The target is a DUF465 domain-containing protein from an unclassified Methylobacterium.

Target sequence: MTPAGGDGDADFLALHERREDLERDLAFAQQRRQFGTDPGEVEKAGQDERALLAELDAVMTLIRGAEYQRMPGARRW

Starting antibody Fv, numbered sequentially along each chain: VH: EVQLVESGGGLVQPGGSLRLSCAASGFFFAVSSIHWVRQAPGKGLEWVAGINPLVGNTYYADSVKGRFTISADTSKNTAYLQMNSLRAEDTAVYYCARMQFRSINGDDYWGQGTLVTVSS VL: DIQMTQSPSSLSASVGDRVTITCRASQFSTFMEVAWYQQKPGKAPKLLIYGASNLASGVPSRFSGSGSGTDFTLTISSLQPEDFATYYCQQYYSYPWTFGQGTKVEIK

All structures here are computed rather than measured, so every effect on binding is a prediction.

The first mutant changes light-chain Y to W at position 93, in CDR-L3. Its predicted engagement of the target persists essentially unchanged. Neither the starting design nor the mutant can be placed reliably on the target, so there are no contacts by which to judge the larger aromatic ring. The starting design remains the running best.

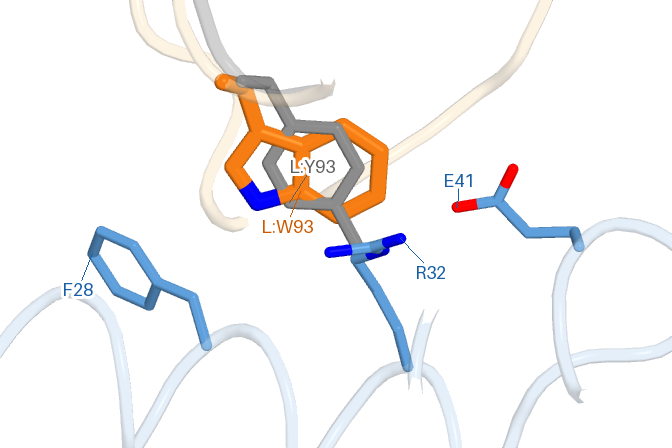
Light-chain Y to W at position 93 near target F28, R32 and E41, with the old binder laid onto the new pose; in close-ups the old side chain is gray, the new one orange and the target's residues blue. Here and below, any dashes link polar atoms that lie close in one sampled model; some don't hold up in repeat predictions, and the text doesn't count them.

The second mutant changes heavy-chain F to P at position 28, in CDR-H1. What this edit produces is weaker predicted binding. Proline removes an aromatic surface and restricts the backbone, but without a dependable pose neither effect can be tied to the loss.

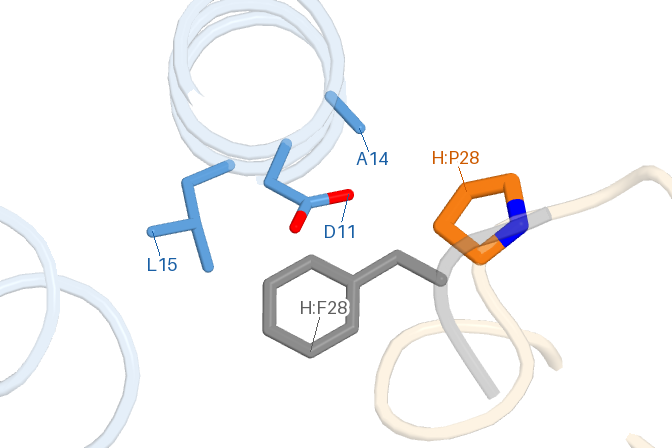
Heavy-chain F to P at position 28, with target D11, A14 and L15.

The next mutant combines heavy-chain F to E at position 28 with light-chain T to A at position 30, in CDR-L1, and Y to M at position 93. Next to the running best, it is predicted to bind worse. It gives up aromatic rings and adds a charge, but its placement is uncertain and no single edit can be blamed.

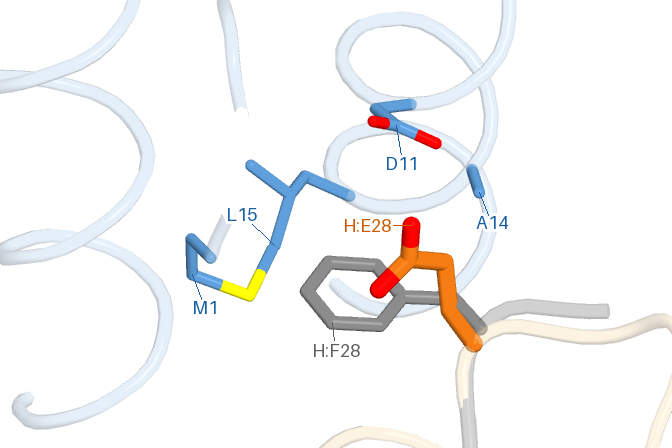
Heavy-chain F to E at position 28, with target M1, D11, A14 and L15.

Heavy-chain L to N at position 54, in CDR-H2, is tested alone. Modelled engagement of the target wanes. The position may prefer a hydrocarbon side chain to a polar amide, although the complex is still too poorly defined to show why.

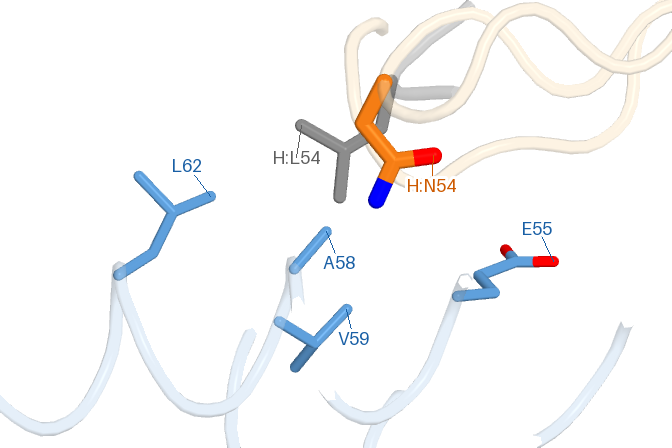
Heavy-chain L to N at position 54, with target E55, A58, V59 and L62.

Three heavy-chain edits follow: F to V at position 28 and, in CDR-H3, R to K at position 102 and I to D at position 104. What they produce is roughly unaltered predicted binding. No reliable pose emerges to distinguish harmless edits from offsetting ones, and the starting design stays in place.

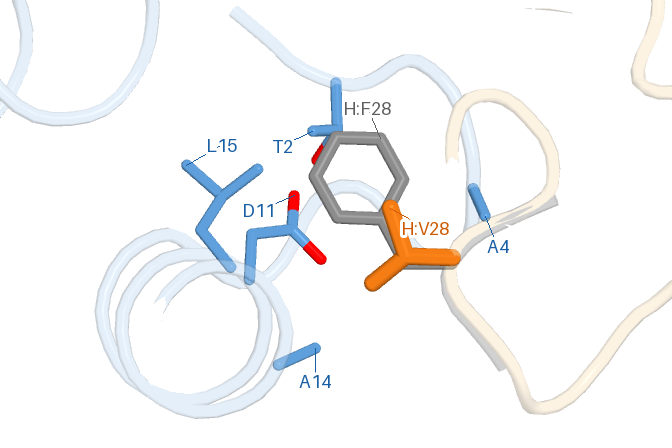
Heavy-chain F to V at position 28, with target T2, A4, D11, A14 and L15.

The sixth mutant changes heavy-chain V to I at position 31, in CDR-H1. Next to the running best, it is predicted to bind far better. The antibody now takes up a credible pose, with I31 resting against target A14, L15 and R18. Isoleucine keeps the branched shape of valine and adds one carbon, which plausibly lets it reach a helical patch formed by alanine, leucine and the aliphatic stem of arginine. This mutant becomes the running best.

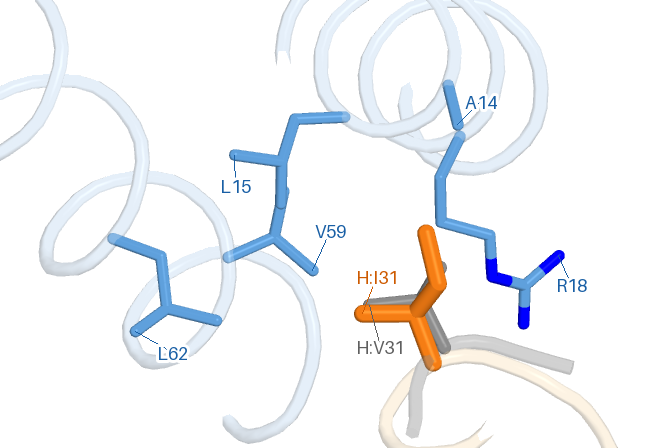
Heavy-chain V to I at position 31, with target A14, L15, R18, V59 and L62.

On this background, heavy-chain F to V at position 28 joins light-chain F to I at position 31 and Y to H at position 93. Predicted engagement persists at about the same level. Heavy-chain F28 covers target D11, A14 and L15, whereas valine reaches only D11. Light-chain F31 lies against target F28, R32 and E41, whereas isoleucine retains only R32. Light-chain H93 preserves both the backbone hydrogen bond and the packing with target K44. The contacts do not explain why the reduced coverage costs so little, and the edits are not kept.

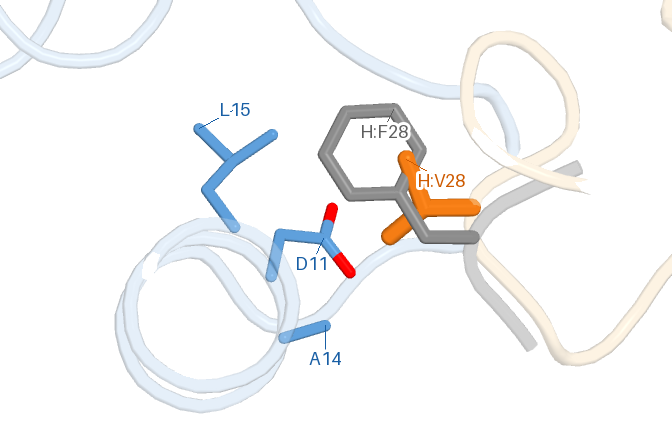
Heavy-chain F to V at position 28, with target D11, A14 and L15.

The eighth mutant carries heavy-chain T to E at position 58, in CDR-H2, and Q to L at position 100, in CDR-H3, with light-chain S to D at position 94, in CDR-L3. What these edits produce is tighter predicted binding. Light-chain S94 simply lies against target K44, while aspartate adds a salt bridge to its amine. Neither heavy-chain position touches the target consistently before or after, and heavy-chain L54 loses contact with target L62. The charge pair is the most visible explanation, though it is not tested alone. All three edits enter the running best.

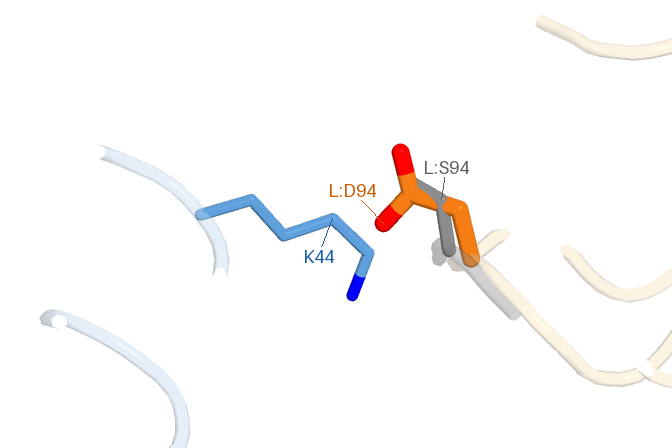
Light-chain S to D at position 94, with target K44.

Next come heavy-chain F to M at position 28 and N to E at position 52, in CDR-H2, with light-chain F to N at position 31. The mutant is predicted to bind about as well as the running best. Methionine covers the same target residues as phenylalanine. Heavy-chain E52 replaces a hydrogen bond to target E55 with nearby like charge, and light-chain N31 keeps target R32 but loses target F28. Light-chain Y93 also loses a hydrogen bond to target E41, and light-chain D94 its salt bridge. Gains elsewhere may compensate: heavy-chain I31 and L54 touch target R18 and L62, respectively, and light-chain T30 forms a backbone hydrogen bond with E41. The running best is unchanged.

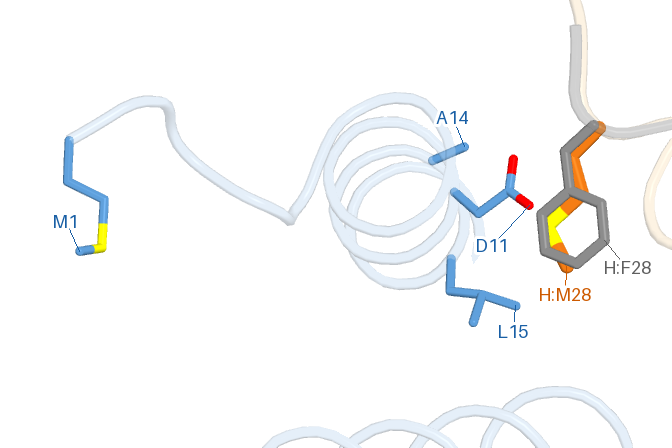
Heavy-chain F to M at position 28, with target M1, D11, A14 and L15.

The tenth mutant has heavy-chain F to H at position 28, I to Q at position 31 and L to Y at position 54. Its predicted engagement wanes sharply. In the running best, F28 and I31 share target A14 and L15, while L54 meets target A58 and V59. The mutant no longer settles into a trustworthy pose. Adding polar groups across these nonpolar patches is a likely cause, and the earlier isolated gain makes the loss of I31 a suspect, but the edits cannot be separated.

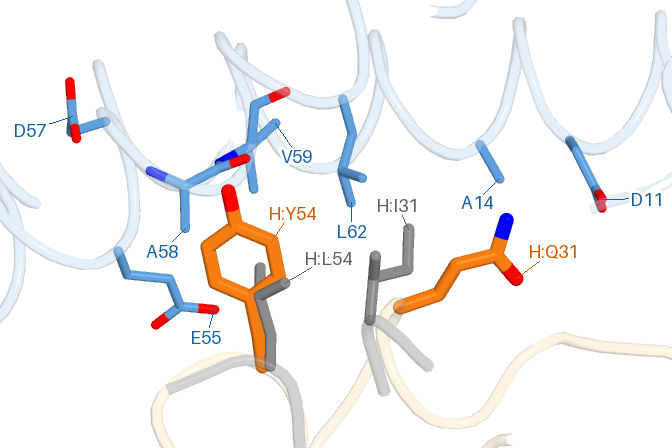
Heavy-chain L to Y at position 54 and I to Q at position 31, laid onto the earlier design's pose, with target D11, A14, E55, D57, A58, V59 and L62.

Heavy-chain S to M at position 103, in CDR-H3, is then combined with light-chain S to D at position 29, in CDR-L1, and Y to D at position 93. What results is weaker predicted binding. Heavy-chain S103 grazes target D21 and R24, but methionine finds no lasting partner. Light-chain D29 forms a salt bridge with target R32 while bringing negative charge near E41, which serine only brushed. Light-chain D93 keeps the backbone bond to target K44 and gains a salt bridge to it, but gives up the packing there and the hydrogen bond to E41. Light-chain T30 gains hydrogen bonds to E41, while light-chain D94 loses its bridge. The neighboring aspartates may compete for one lysine, so the added charge could buy little.

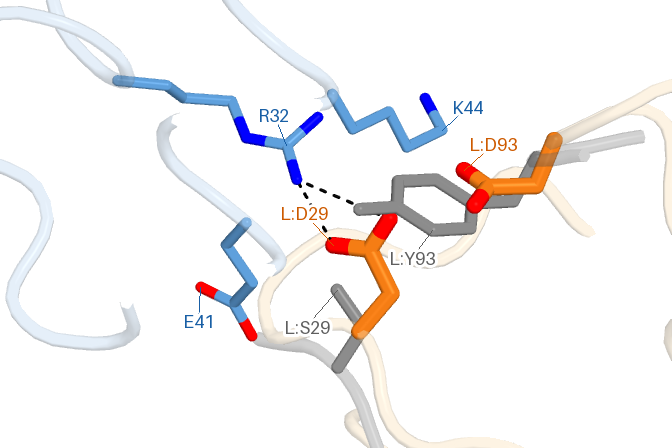
Light-chain Y to D at position 93 and S to D at position 29, with target R32, E41 and K44.

The twelfth mutant joins heavy-chain F to M at position 28 and V to N at position 55, in CDR-H2, with light-chain Y to R at position 93. Next to the running best, it is predicted to bind worse. Heavy-chain M28 holds target D11 and L15 but misses A14, and heavy-chain N55 lacks the contact valine makes with target E55. Light-chain R93 retains its K44 contacts, but loses the bond to target E41 and sits near the like charge of target R32. Light-chain D94 also stops packing against K44. These costs apparently outweigh contacts gained by heavy-chain I31 with target R18 and by heavy-chain R102, which forms a salt bridge with target D25.

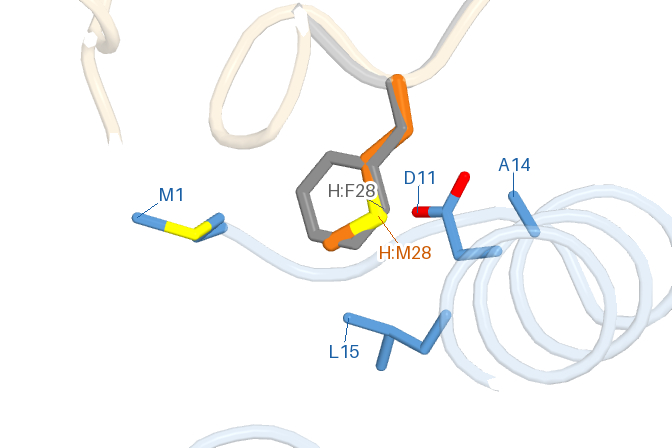
Heavy-chain F to M at position 28, with target M1, D11, A14 and L15.

The following mutant carries heavy-chain L to V at position 54, R to S at position 102 and I to H at position 104. Modelled engagement of the target intensifies. V54 keeps target A58 but lets go of V59. S102 trades the arginine's backbone bond to target R24 and contact with D25 for packing against D21. H104 lies against target R24 and hydrogen-bonds to it, where isoleucine only skimmed the surface. Heavy-chain S103 gains a backbone bond to D25, and heavy-chain I31 and L100 both reach target R18, although the heavy-chain N52 bond to target E55 and the light-chain D94 salt bridge disappear. Compact polar side chains may seat CDR-H3 better along this charged helix. The three edits are adopted together as the running best.

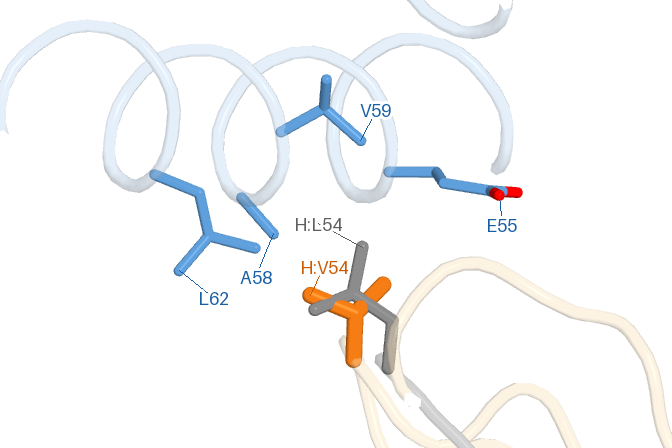
Heavy-chain L to V at position 54, with target E55, A58, V59 and L62.

Heavy-chain S to R at position 103 and N to S at position 105, both in CDR-H3, are next paired with light-chain W to Y at position 97, in CDR-L3. What they produce is weaker predicted binding. Heavy-chain S103 bonds to target D25 through backbone and side chain, whereas arginine, despite its complementary charge, rests on target F28 instead. The shorter heavy-chain S105 loses the asparagine's hydrogen bond to target D21, and heavy-chain L100 leaves target R18. Neither light-chain residue at position 97 makes a persistent contact. Losing the bonds to the target's aspartates is the likeliest explanation.

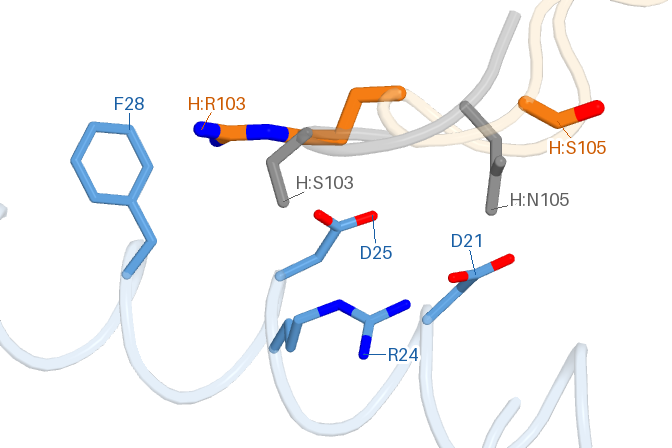
Heavy-chain S to R at position 103 and N to S at position 105, with target D21, R24, D25 and F28.

Another mutant combines heavy-chain H to Q at position 104 with light-chain S to N at position 29 and T to N at position 30. It is predicted to bind about as well as the running best. Heavy-chain Q104 still lies against target R24 but loses the hydrogen bond. Both light-chain asparagines pack against and hydrogen-bond to target E41, extending a glancing contact at position 29 and a backbone bond at position 30. Gain and loss may cancel, and the edits are not kept.

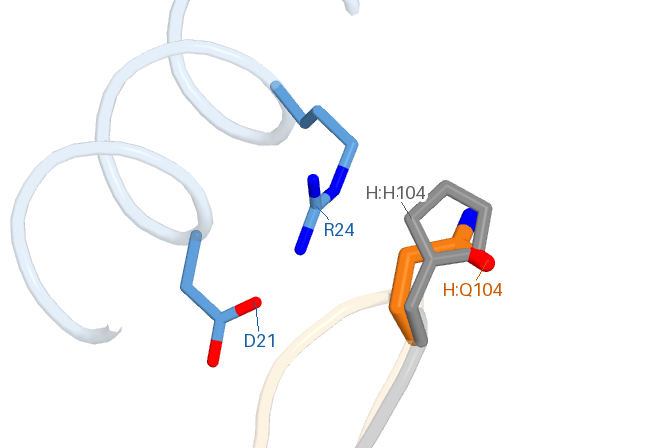
Heavy-chain H to Q at position 104, with target D21 and R24.

The overall best is therefore the thirteenth mutant, which carries heavy-chain I31, V54, E58, L100, S102 and H104 and light-chain D94. It is predicted to bind far better than the starting design, with moderate confidence in the modelled interface.

Final sequence: VH: EVQLVESGGGLVQPGGSLRLSCAASGFFFAISSIHWVRQAPGKGLEWVAGINPVVGNEYYADSVKGRFTISADTSKNTAYLQMNSLRAEDTAVYYCARMLFSSHNGDDYWGQGTLVTVSS VL: DIQMTQSPSSLSASVGDRVTITCRASQFSTFMEVAWYQQKPGKAPKLLIYGASNLASGVPSRFSGSGSGTDFTLTISSLQPEDFATYYCQQYYDYPWTFGQGTKVEIK

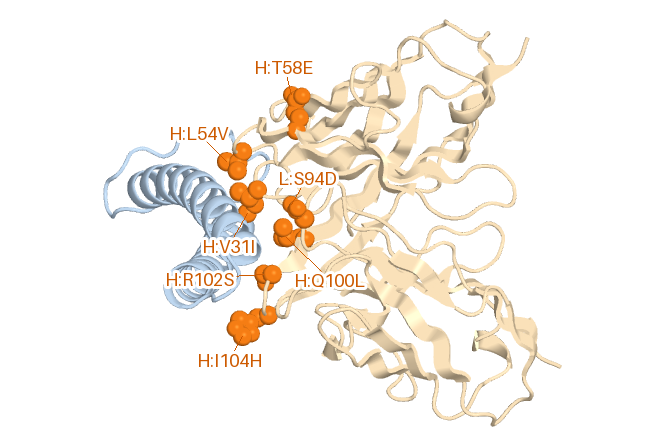
The whole final complex, with the target pale blue, the binder pale orange and the side chains that differ from the start as orange spheres.

The predictions favor nonpolar cover for target A14, L15 and the stem of R18. Isoleucine at heavy-chain position 31 has the clearest support, flanked by F28 and L100, while small aliphatic residues at heavy-chain positions 54 and 55 meet target A58 and E55. Along target D21, R24 and D25, they favor a compact, polar CDR-H3, with S102 packing and S103, H104 and N105 supplying hydrogen bonds. In the light chain, T30 bonds to target E41, F31 covers target F28, R32 and E41, and Y93 and D94 meet target K44, although the salt bridge there does not persist. The predictions disfavor proline at heavy-chain position 28 and asparagine at position 54, each tested alone before a reliable pose existed. Less certainly, since the evidence comes from combined edits, they argue against polar replacements at heavy-chain positions 31 and 55, long side chains at heavy-chain position 103, and either charge at light-chain position 93.